# Side-chain swaps in a nanobody against an HTH deoR-type domain-containing protein

The nanobody covers a mostly helical, arginine-rich surface of its target, an HTH deoR-type domain-containing protein. Beside the positive charges lies a small nonpolar patch of tryptophan, valine and proline.

Target sequence: MNENTPDAPTSAIERRDQLLQAMRQDGGAWDWVRARASYVVEPDPRTVRRDLEQLRKSGAIYRDRETGKYQAG

Starting nanobody: EVQLVESGGGVVQPGGSLRLSCAASGFTFSSYDMSWVRQAPGKGPEWVSWINYNGDYTFYADSVKGRFTISRDNSKNTLYLQMNSLRPEDTALYYCAREDFTSDDREFDYSSQGTLVTVSS

The predicted pose of the binder on its target:
């Protein structure tokens, strides 16, 4: 069993938690393209943009106004 | 006030083409992702295509890939849908919609009234 590969998420909450953990682990600035590539199952772009905004609204990540990119913080 | 006004619908034979336009006003058009949505008679809404705010990326429902092309002209505040190789199952009321990815409750915060596309011989 490959313990380093996360299981596919079964809920929106779990999916968003997995995105947040990837951002915390890898650091740096994230656009929706980078975020989409980090998902276990790549969703359509609209889902990715929504996930990022929900994490920002909850206070878990920050959106840089100048670049439009997100960071864990 | 936000307004989305579409045009370009009509009756066309199978295999034909139509180009839909959606004129936006009352908001900063270039700051919003946009979608086309269709609703066939007696059915619920079906998302058709999406384009991001600056037009760099597009995405399509499987049922229209290769036949439909979404585009936008931010200098004219206008969204477009080029529909080629039309089929009878494309018959629907087509409307444009502004994406609201900040909400969990709804996909779109504003939609146009719609323009009817009928594909029939």
């Amino acid at each position: 069993m490959n313990e380093n590969t996360p299981d596919a998420p079964t809920s929106a909450i779990e999916r968003r938690d997995q995105l947040l953990q990837a951002m915390r682990q890898d650091g740096g600035a994230w656009d929706w393209v980078r975020a989409r590539a980090s998902y276990v199952v790549e969703p359509d772009p609209r889902t990715v943009r929504r996930d990022l905004e929900q994490l920002r609204k909850s206070g878990a990540i920050y959106r840089d106004r100048e670049t439009g990119k997100y960071q864990a913080g | 006030e936000v307004q989305l006004v579409e045009s370009g619908g009509g009756v066309v034979q199978p295999g034909g083409s139509l180009r839909l336009s959606c004129a936006a006003s009352g908001f900063t058009f270039s700051s919003y992702d946009m979608s086309w949505v269709r609703q066939a008679p007696g059915k619920g809404p079906e998302w058709v295509s999406w384009i991001n705010y600056n037009g760099d990326y597009t995405f399509y429902a499987d049922s229209v890939k290769g036949r439909f092309t979404i585009s936008r002209d931010n200098s004219k505040n206008t969204l477009y849908l080029q529909m080629n190789s039309l089929r009878p199952e494309d018959t629907a009321l087509y409307y444009c919609a502004r994406e609201d990815f900040t909400s969990d409750d709804r996909e779109f915060d504003y939609s146009s009234q719609g323009t009817l596309v009928t594909v029939s011989s």

Residues are numbered sequentially along each chain, without an antibody numbering scheme. All structures and binding effects here are computed, and only experiments could confirm them.

At the start, binder Glu99 and Glu107 form salt bridges with target Arg46, while binder Asp33 and Asp104 pair with target Arg49 and Arg16, respectively. The binder's Trp50, Tyr57 and Phe59 cover the patch formed by target Trp32, Val33 and Pro45. Its third binding loop, CDR3, also makes backbone hydrogen bonds with target Arg50, Gln54 and Lys57. Each round makes one swap in the parent, the best nanobody so far.

Round 1. S35V replaces a serine at the end of CDR1 that grazes target Arg46. The variant is predicted to bind worse than the parent. No reliable pose emerges, but a branched, nonpolar valine may be a poor neighbor for the arginine's charge.

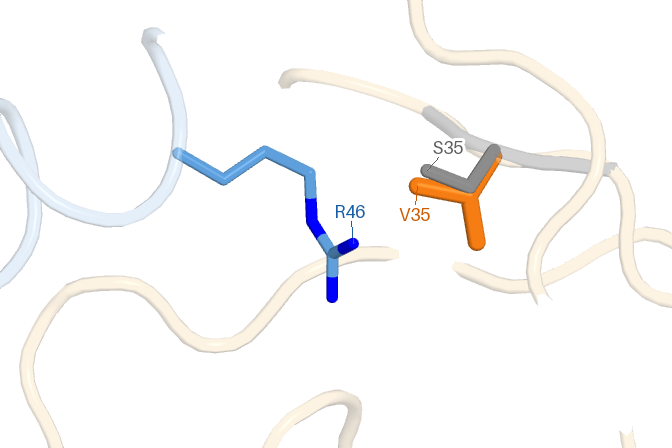
S35V laid onto the parent's pose near target Arg46, with the old side chain gray, the new one orange and target residues blue. The close-ups each come from a single predicted structure, whose polar contacts are dashed; only those that persist from model to model count as bonds in the text.

Round 2. E107D shortens a CDR3 glutamate that forms a salt bridge with target Arg46. The result is inferior by the score, and its placement on the target is uncertain. Aspartate keeps the charge with one less methylene group, which suggests that reach matters here.

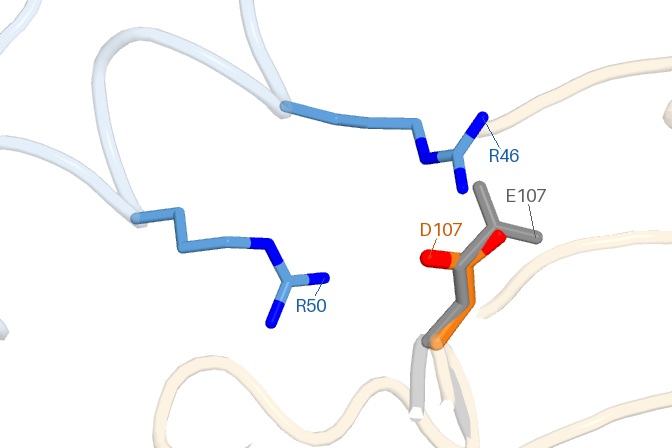
E107D overlaid on the parent's pose, with target Arg46 and Arg50.

Round 3. E107T exchanges the same partner of target Arg46 for a small, neutral threonine. Predicted binding is worse, with no dependable model of the complex. A short side chain bearing a hydroxyl probably cannot stand in for a long, charged one.

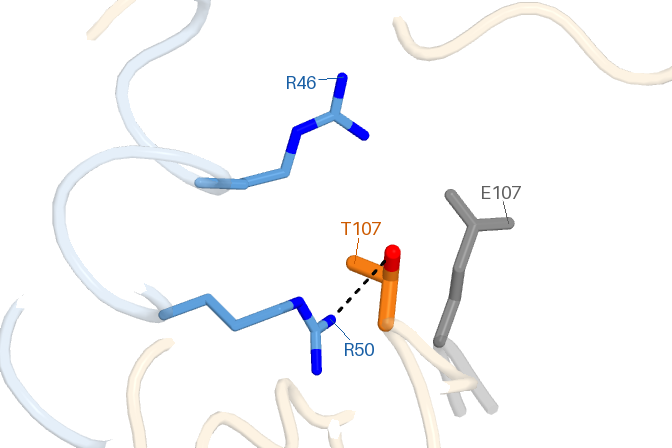
E107T beside target Arg46 and Arg50.

Round 4. D104Y puts tyrosine in place of the CDR3 aspartate paired with target Arg16. By the score, this variant is inferior. Its contacts cannot be assigned with confidence, though losing the charge that complements the arginine is a likely cost.

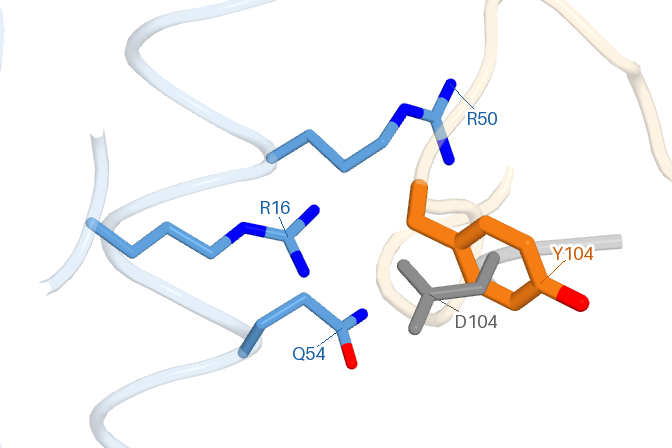
D104Y on the parent's pose, with target Arg16, Arg50 and Gln54.

Round 5. F108Q changes a phenylalanine late in CDR3 that has only marginal contact with target Arg46. The design is predicted to bind worse and has no well-defined pose. So slight a contact explains little; the ring may instead support the loop's shape.

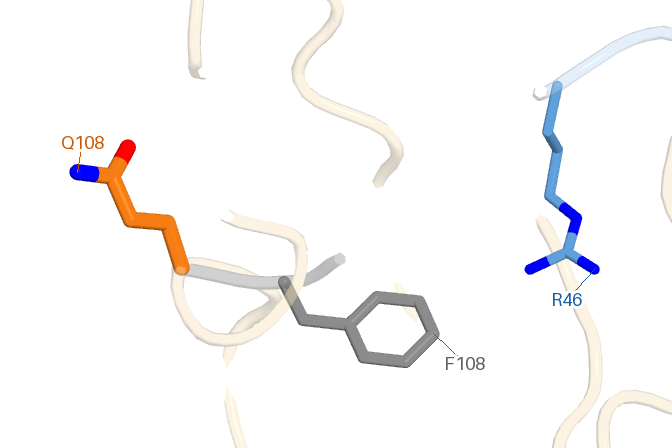
F108Q near target Arg46.

Round 6. Y53Q replaces a CDR2 tyrosine that just brushes target Arg49. The variant is far superior by the score and becomes the parent. Gln53 touches that arginine just as lightly, so its contacts do not explain the gain. Perhaps a slimmer, flexible side chain is easier to accommodate here.

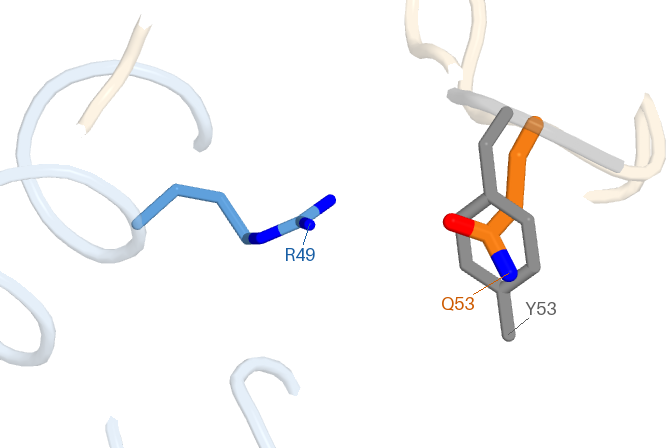
Y53Q next to target Arg49.

Round 7. E99D shortens the glutamate at the start of CDR3, which lies against target Arg46 and forms a salt bridge with it. Binding is predicted to be far worse than for the new parent. No trustworthy pose results, but aspartate may hold its charge too far from the arginine.

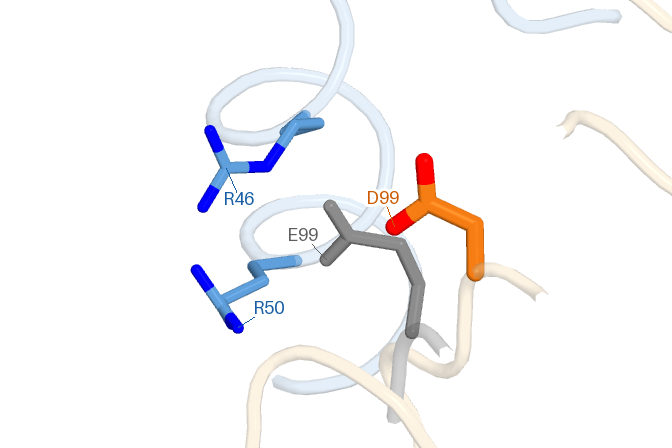
E99D with target Arg46 and Arg50.

Round 8. D104T replaces an aspartate that, in this parent, pairs with target Arg16 and also rests against target Gln54. The swap is far inferior by the score and leaves the binding geometry unresolved. Threonine is close to aspartate in size, which points to the missing charge as the cause.

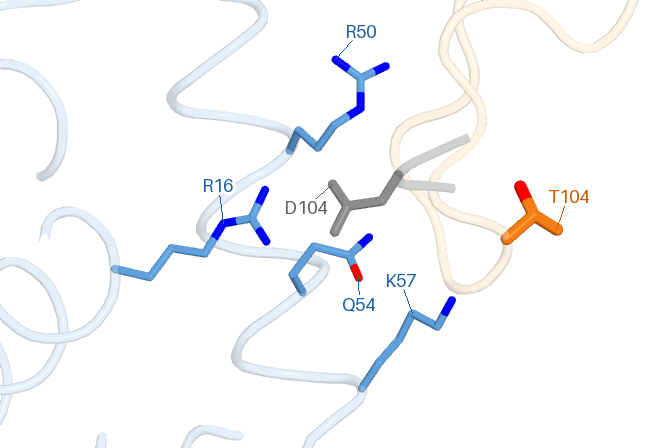
D104T superimposed on the parent's pose, with target Arg16, Arg50, Gln54 and Lys57.

Round 9. D104L substitutes leucine for that same aspartate, the partner of target Arg16 and Gln54. This design is predicted to bind much worse, and it cannot be placed reliably. Aromatic, polar and aliphatic replacements have all lost ground, consistent with a need for negative charge.

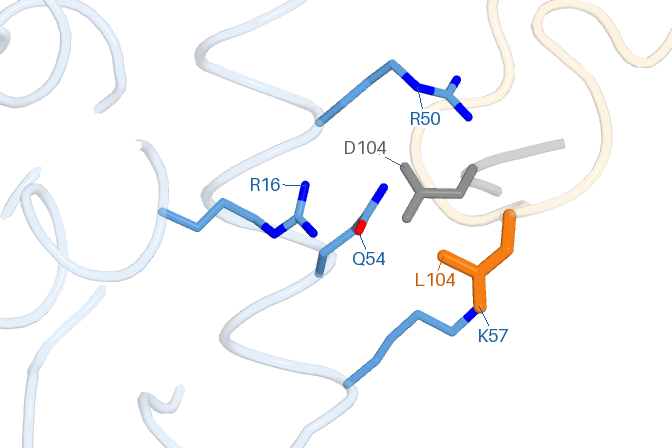
D104L among target Arg16, Arg50, Gln54 and Lys57.

Round 10. S35D introduces an acid where serine lightly touches target Arg46. By the score the variant is far inferior, and its pose is unclear. Since both valine and aspartate fare poorly, the site may have little room for anything larger than serine, even a complementary charge.

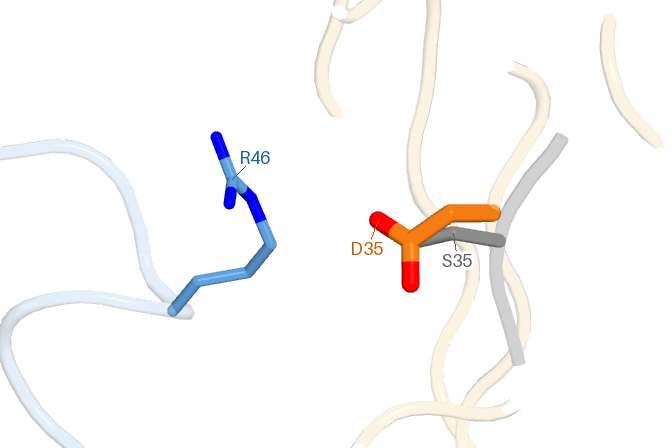
S35D close to target Arg46.

Round 11. T102D changes the CDR3 threonine that makes backbone hydrogen bonds with target Gln54 and Lys57. Predicted binding is far worse, with no settled arrangement of the complex. Backbone bonds depend on local loop shape, which aspartate may disturb despite the attraction of a nearby lysine.

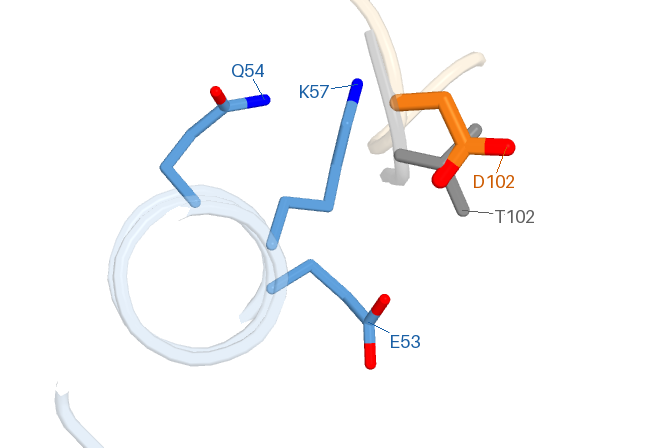
T102D alongside target Glu53, Gln54 and Lys57.

Round 12. Y57P puts proline in place of the CDR2 tyrosine lying against target Trp32 and Val33. The design is far inferior by the score and lacks a credible pose. Proline removes the broad aromatic surface and restricts the backbone, and either effect could be responsible.

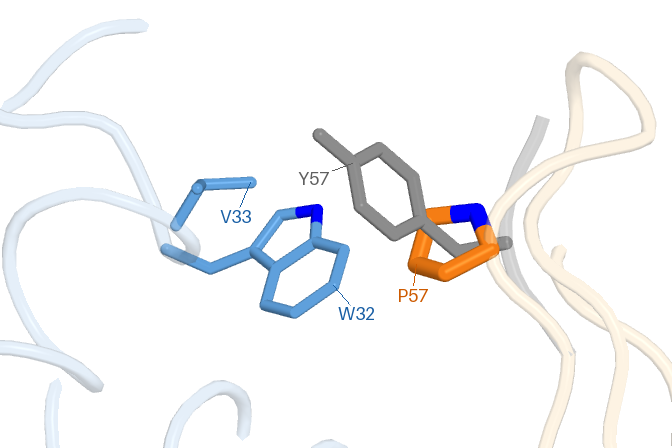
Y57P laid onto the parent's pose, with target Trp32 and Val33.

Round 13. E99Y trades a glutamate paired with target Arg46 for an aromatic residue. The variant is predicted to bind far worse, and its contacts are uncertain. Rings can stack on arginine, but this site seems to need an acid of the proper length.

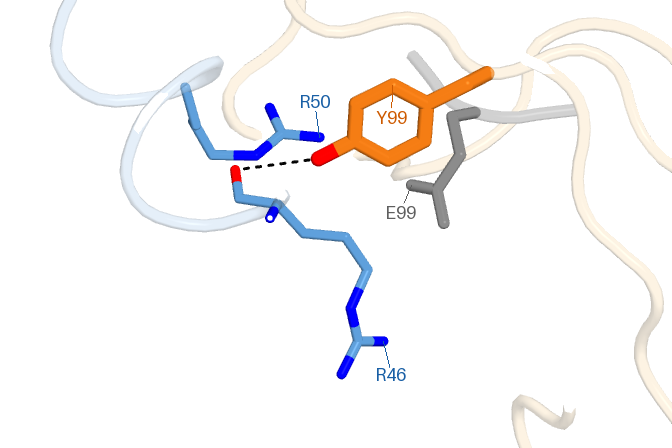
E99Y near target Arg46 and Arg50.

Round 14. F101Y adds a hydroxyl to the CDR3 ring that, in this parent, sits against target Arg46, Arg49 and Arg50. It is predicted to bind better, so the swap joins Y53Q in the parent. Tyr101 keeps those contacts, packs against target Glu53 and makes a backbone hydrogen bond with target Gln54. These additions may outweigh the accompanying loss of the salt bridge between binder Glu99 and target Arg46.

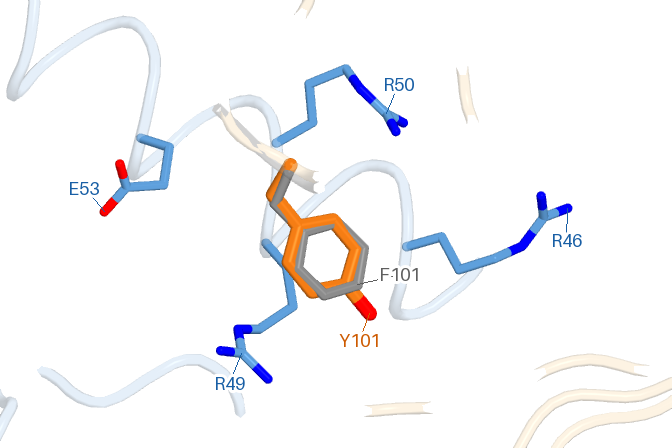
F101Y with target Arg46, Arg49, Arg50 and Glu53.

Round 15. R106G removes a CDR3 side chain that only skims target Arg50. The result is inferior by the score. Target Arg46 gains a backbone hydrogen bond with binder Gly106, a salt bridge with Glu99 and packing from Phe108, but loses its bridge with Glu107. Binder Asp100 also loses its backbone hydrogen bond with target Arg50. Glycine's flexibility may let the loop settle into a less favorable arrangement.

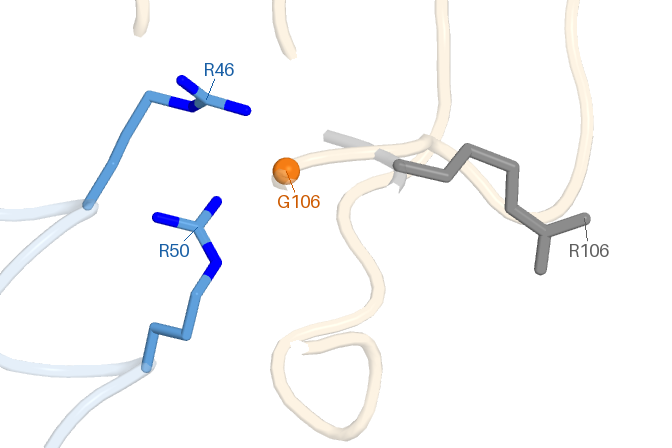
R106G beside target Arg46 and Arg50.

Round 16. W50Y alters the tryptophan at the start of CDR2, which spans target Trp32, Pro45 and Arg46. Binding is predicted to be much worse, and no convincing pose is found. Tyrosine's single ring probably cannot cover the same surface as the larger indole.

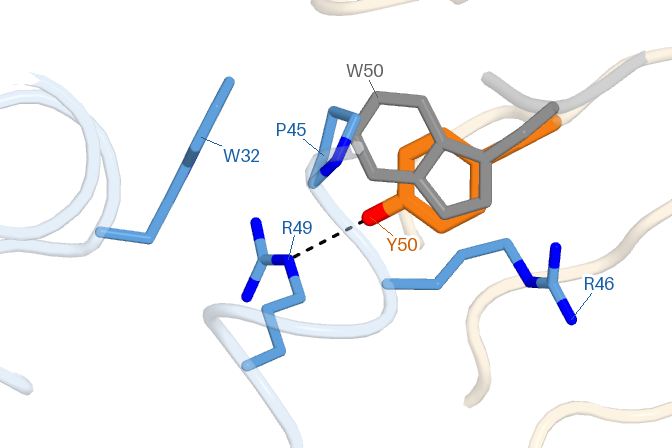
W50Y with target Trp32, Pro45, Arg46 and Arg49.

Round 17. S103I replaces the CDR3 serine that has a backbone hydrogen bond with target Arg50. This variant is far inferior by the score. Ile103 only grazes target Arg50 and Gln54, and both it and binder Asp100 lose their backbone bonds to that arginine. Binder Glu99 regains its bridge to target Arg46 and Phe108 packs there too, but these gains apparently cannot offset the loosened hold on target Arg50.

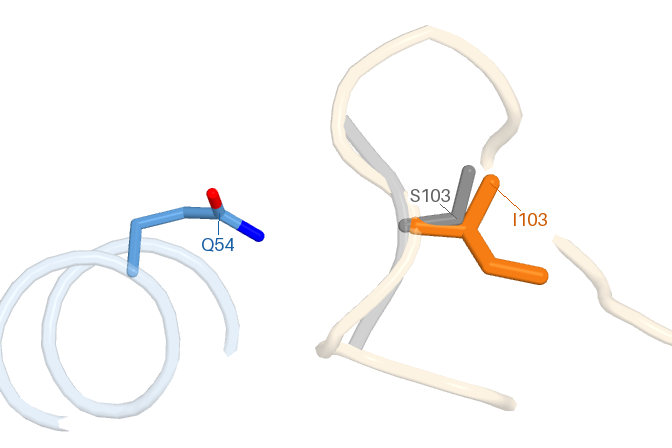
S103I next to target Gln54.

Round 18. N52V changes a CDR2 asparagine that makes no consistent contact with the target. The design is superior by the score and becomes the parent. Val52 lightly touches target Trp32 and Arg49, and the salt bridge from binder Glu99 to target Arg46 returns. A small nonpolar group may suit the neighboring tryptophan, although such faint contact leaves room for an indirect effect.

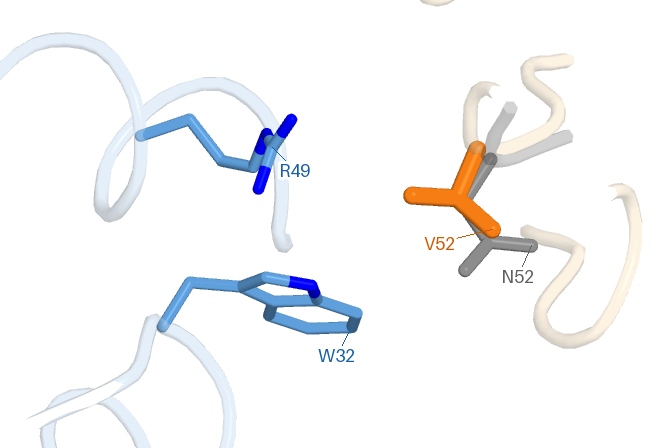
N52V near target Trp32 and Arg49.

Round 19. E99V puts valine in place of the glutamate that again both packs and pairs with target Arg46. It is predicted to bind far worse, with no reliable placement. Valine has neither the charge nor the reach that this position appears to require.

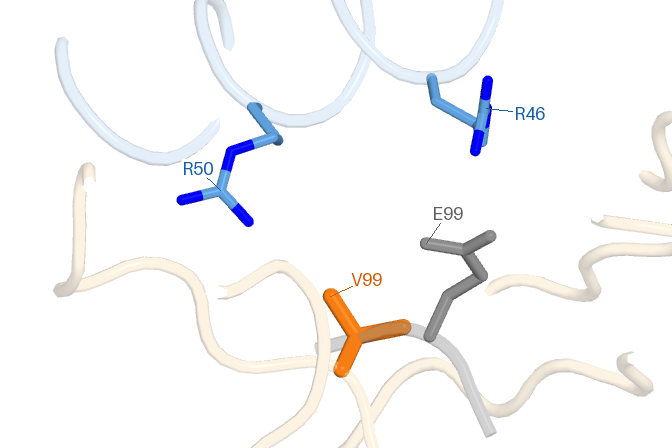
E99V with target Arg46 and Arg50.

The best design overall is Y53Q + F101Y + N52V. It is predicted to bind far better than the starting nanobody, and its interface is modelled with confidence.

Final nanobody: EVQLVESGGGVVQPGGSLRLSCAASGFTFSSYDMSWVRQAPGKGPEWVSWIVQNGDYTFYADSVKGRFTISRDNSKNTLYLQMNSLRPEDTALYYCAREDYTSDDREFDYSSQGTLVTVSS

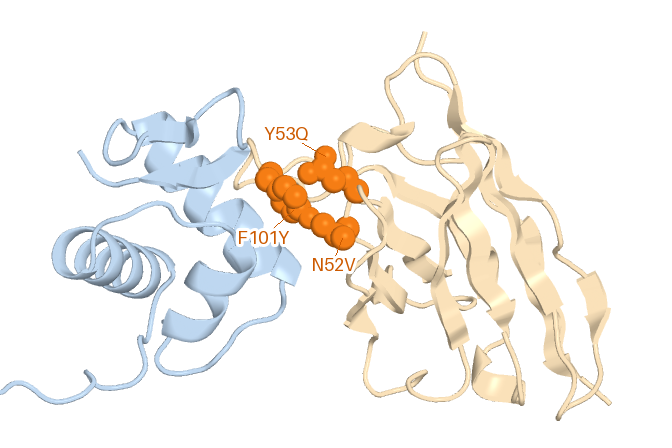
The final complex, with the target pale blue, the binder pale orange and the side chains changed by N52V + Y53Q + F101Y as orange spheres.

For this target, the predictions favor acids placed precisely against its arginines. Binder positions 99 and 107 prefer glutamate for target Arg46, with even aspartate falling short, and position 104 prefers aspartate for target Arg16. Binder Asp33 pairs with target Arg49, though no swap tests it. Extra negative charge is no general remedy, as the poor predictions for aspartate at binder positions 35 and 102 show.

Aromatic side chains supply most of the modelled packing. Binder Trp50 and Tyr57 cover the nonpolar patch, supported by the untested Trp47 and Phe59, while Tyr101 lies along the target helix from Arg46 to Gln54. At the fringe, the predictions favor valine at binder position 52, glutamine at 53 and a small serine at 35. They argue against neutralizing the paired acids, shrinking the rings on the nonpolar patch, or disturbing binder Thr102, Ser103, Arg106 and Phe108, which probably help hold CDR3 in shape for its backbone hydrogen bonds with the target.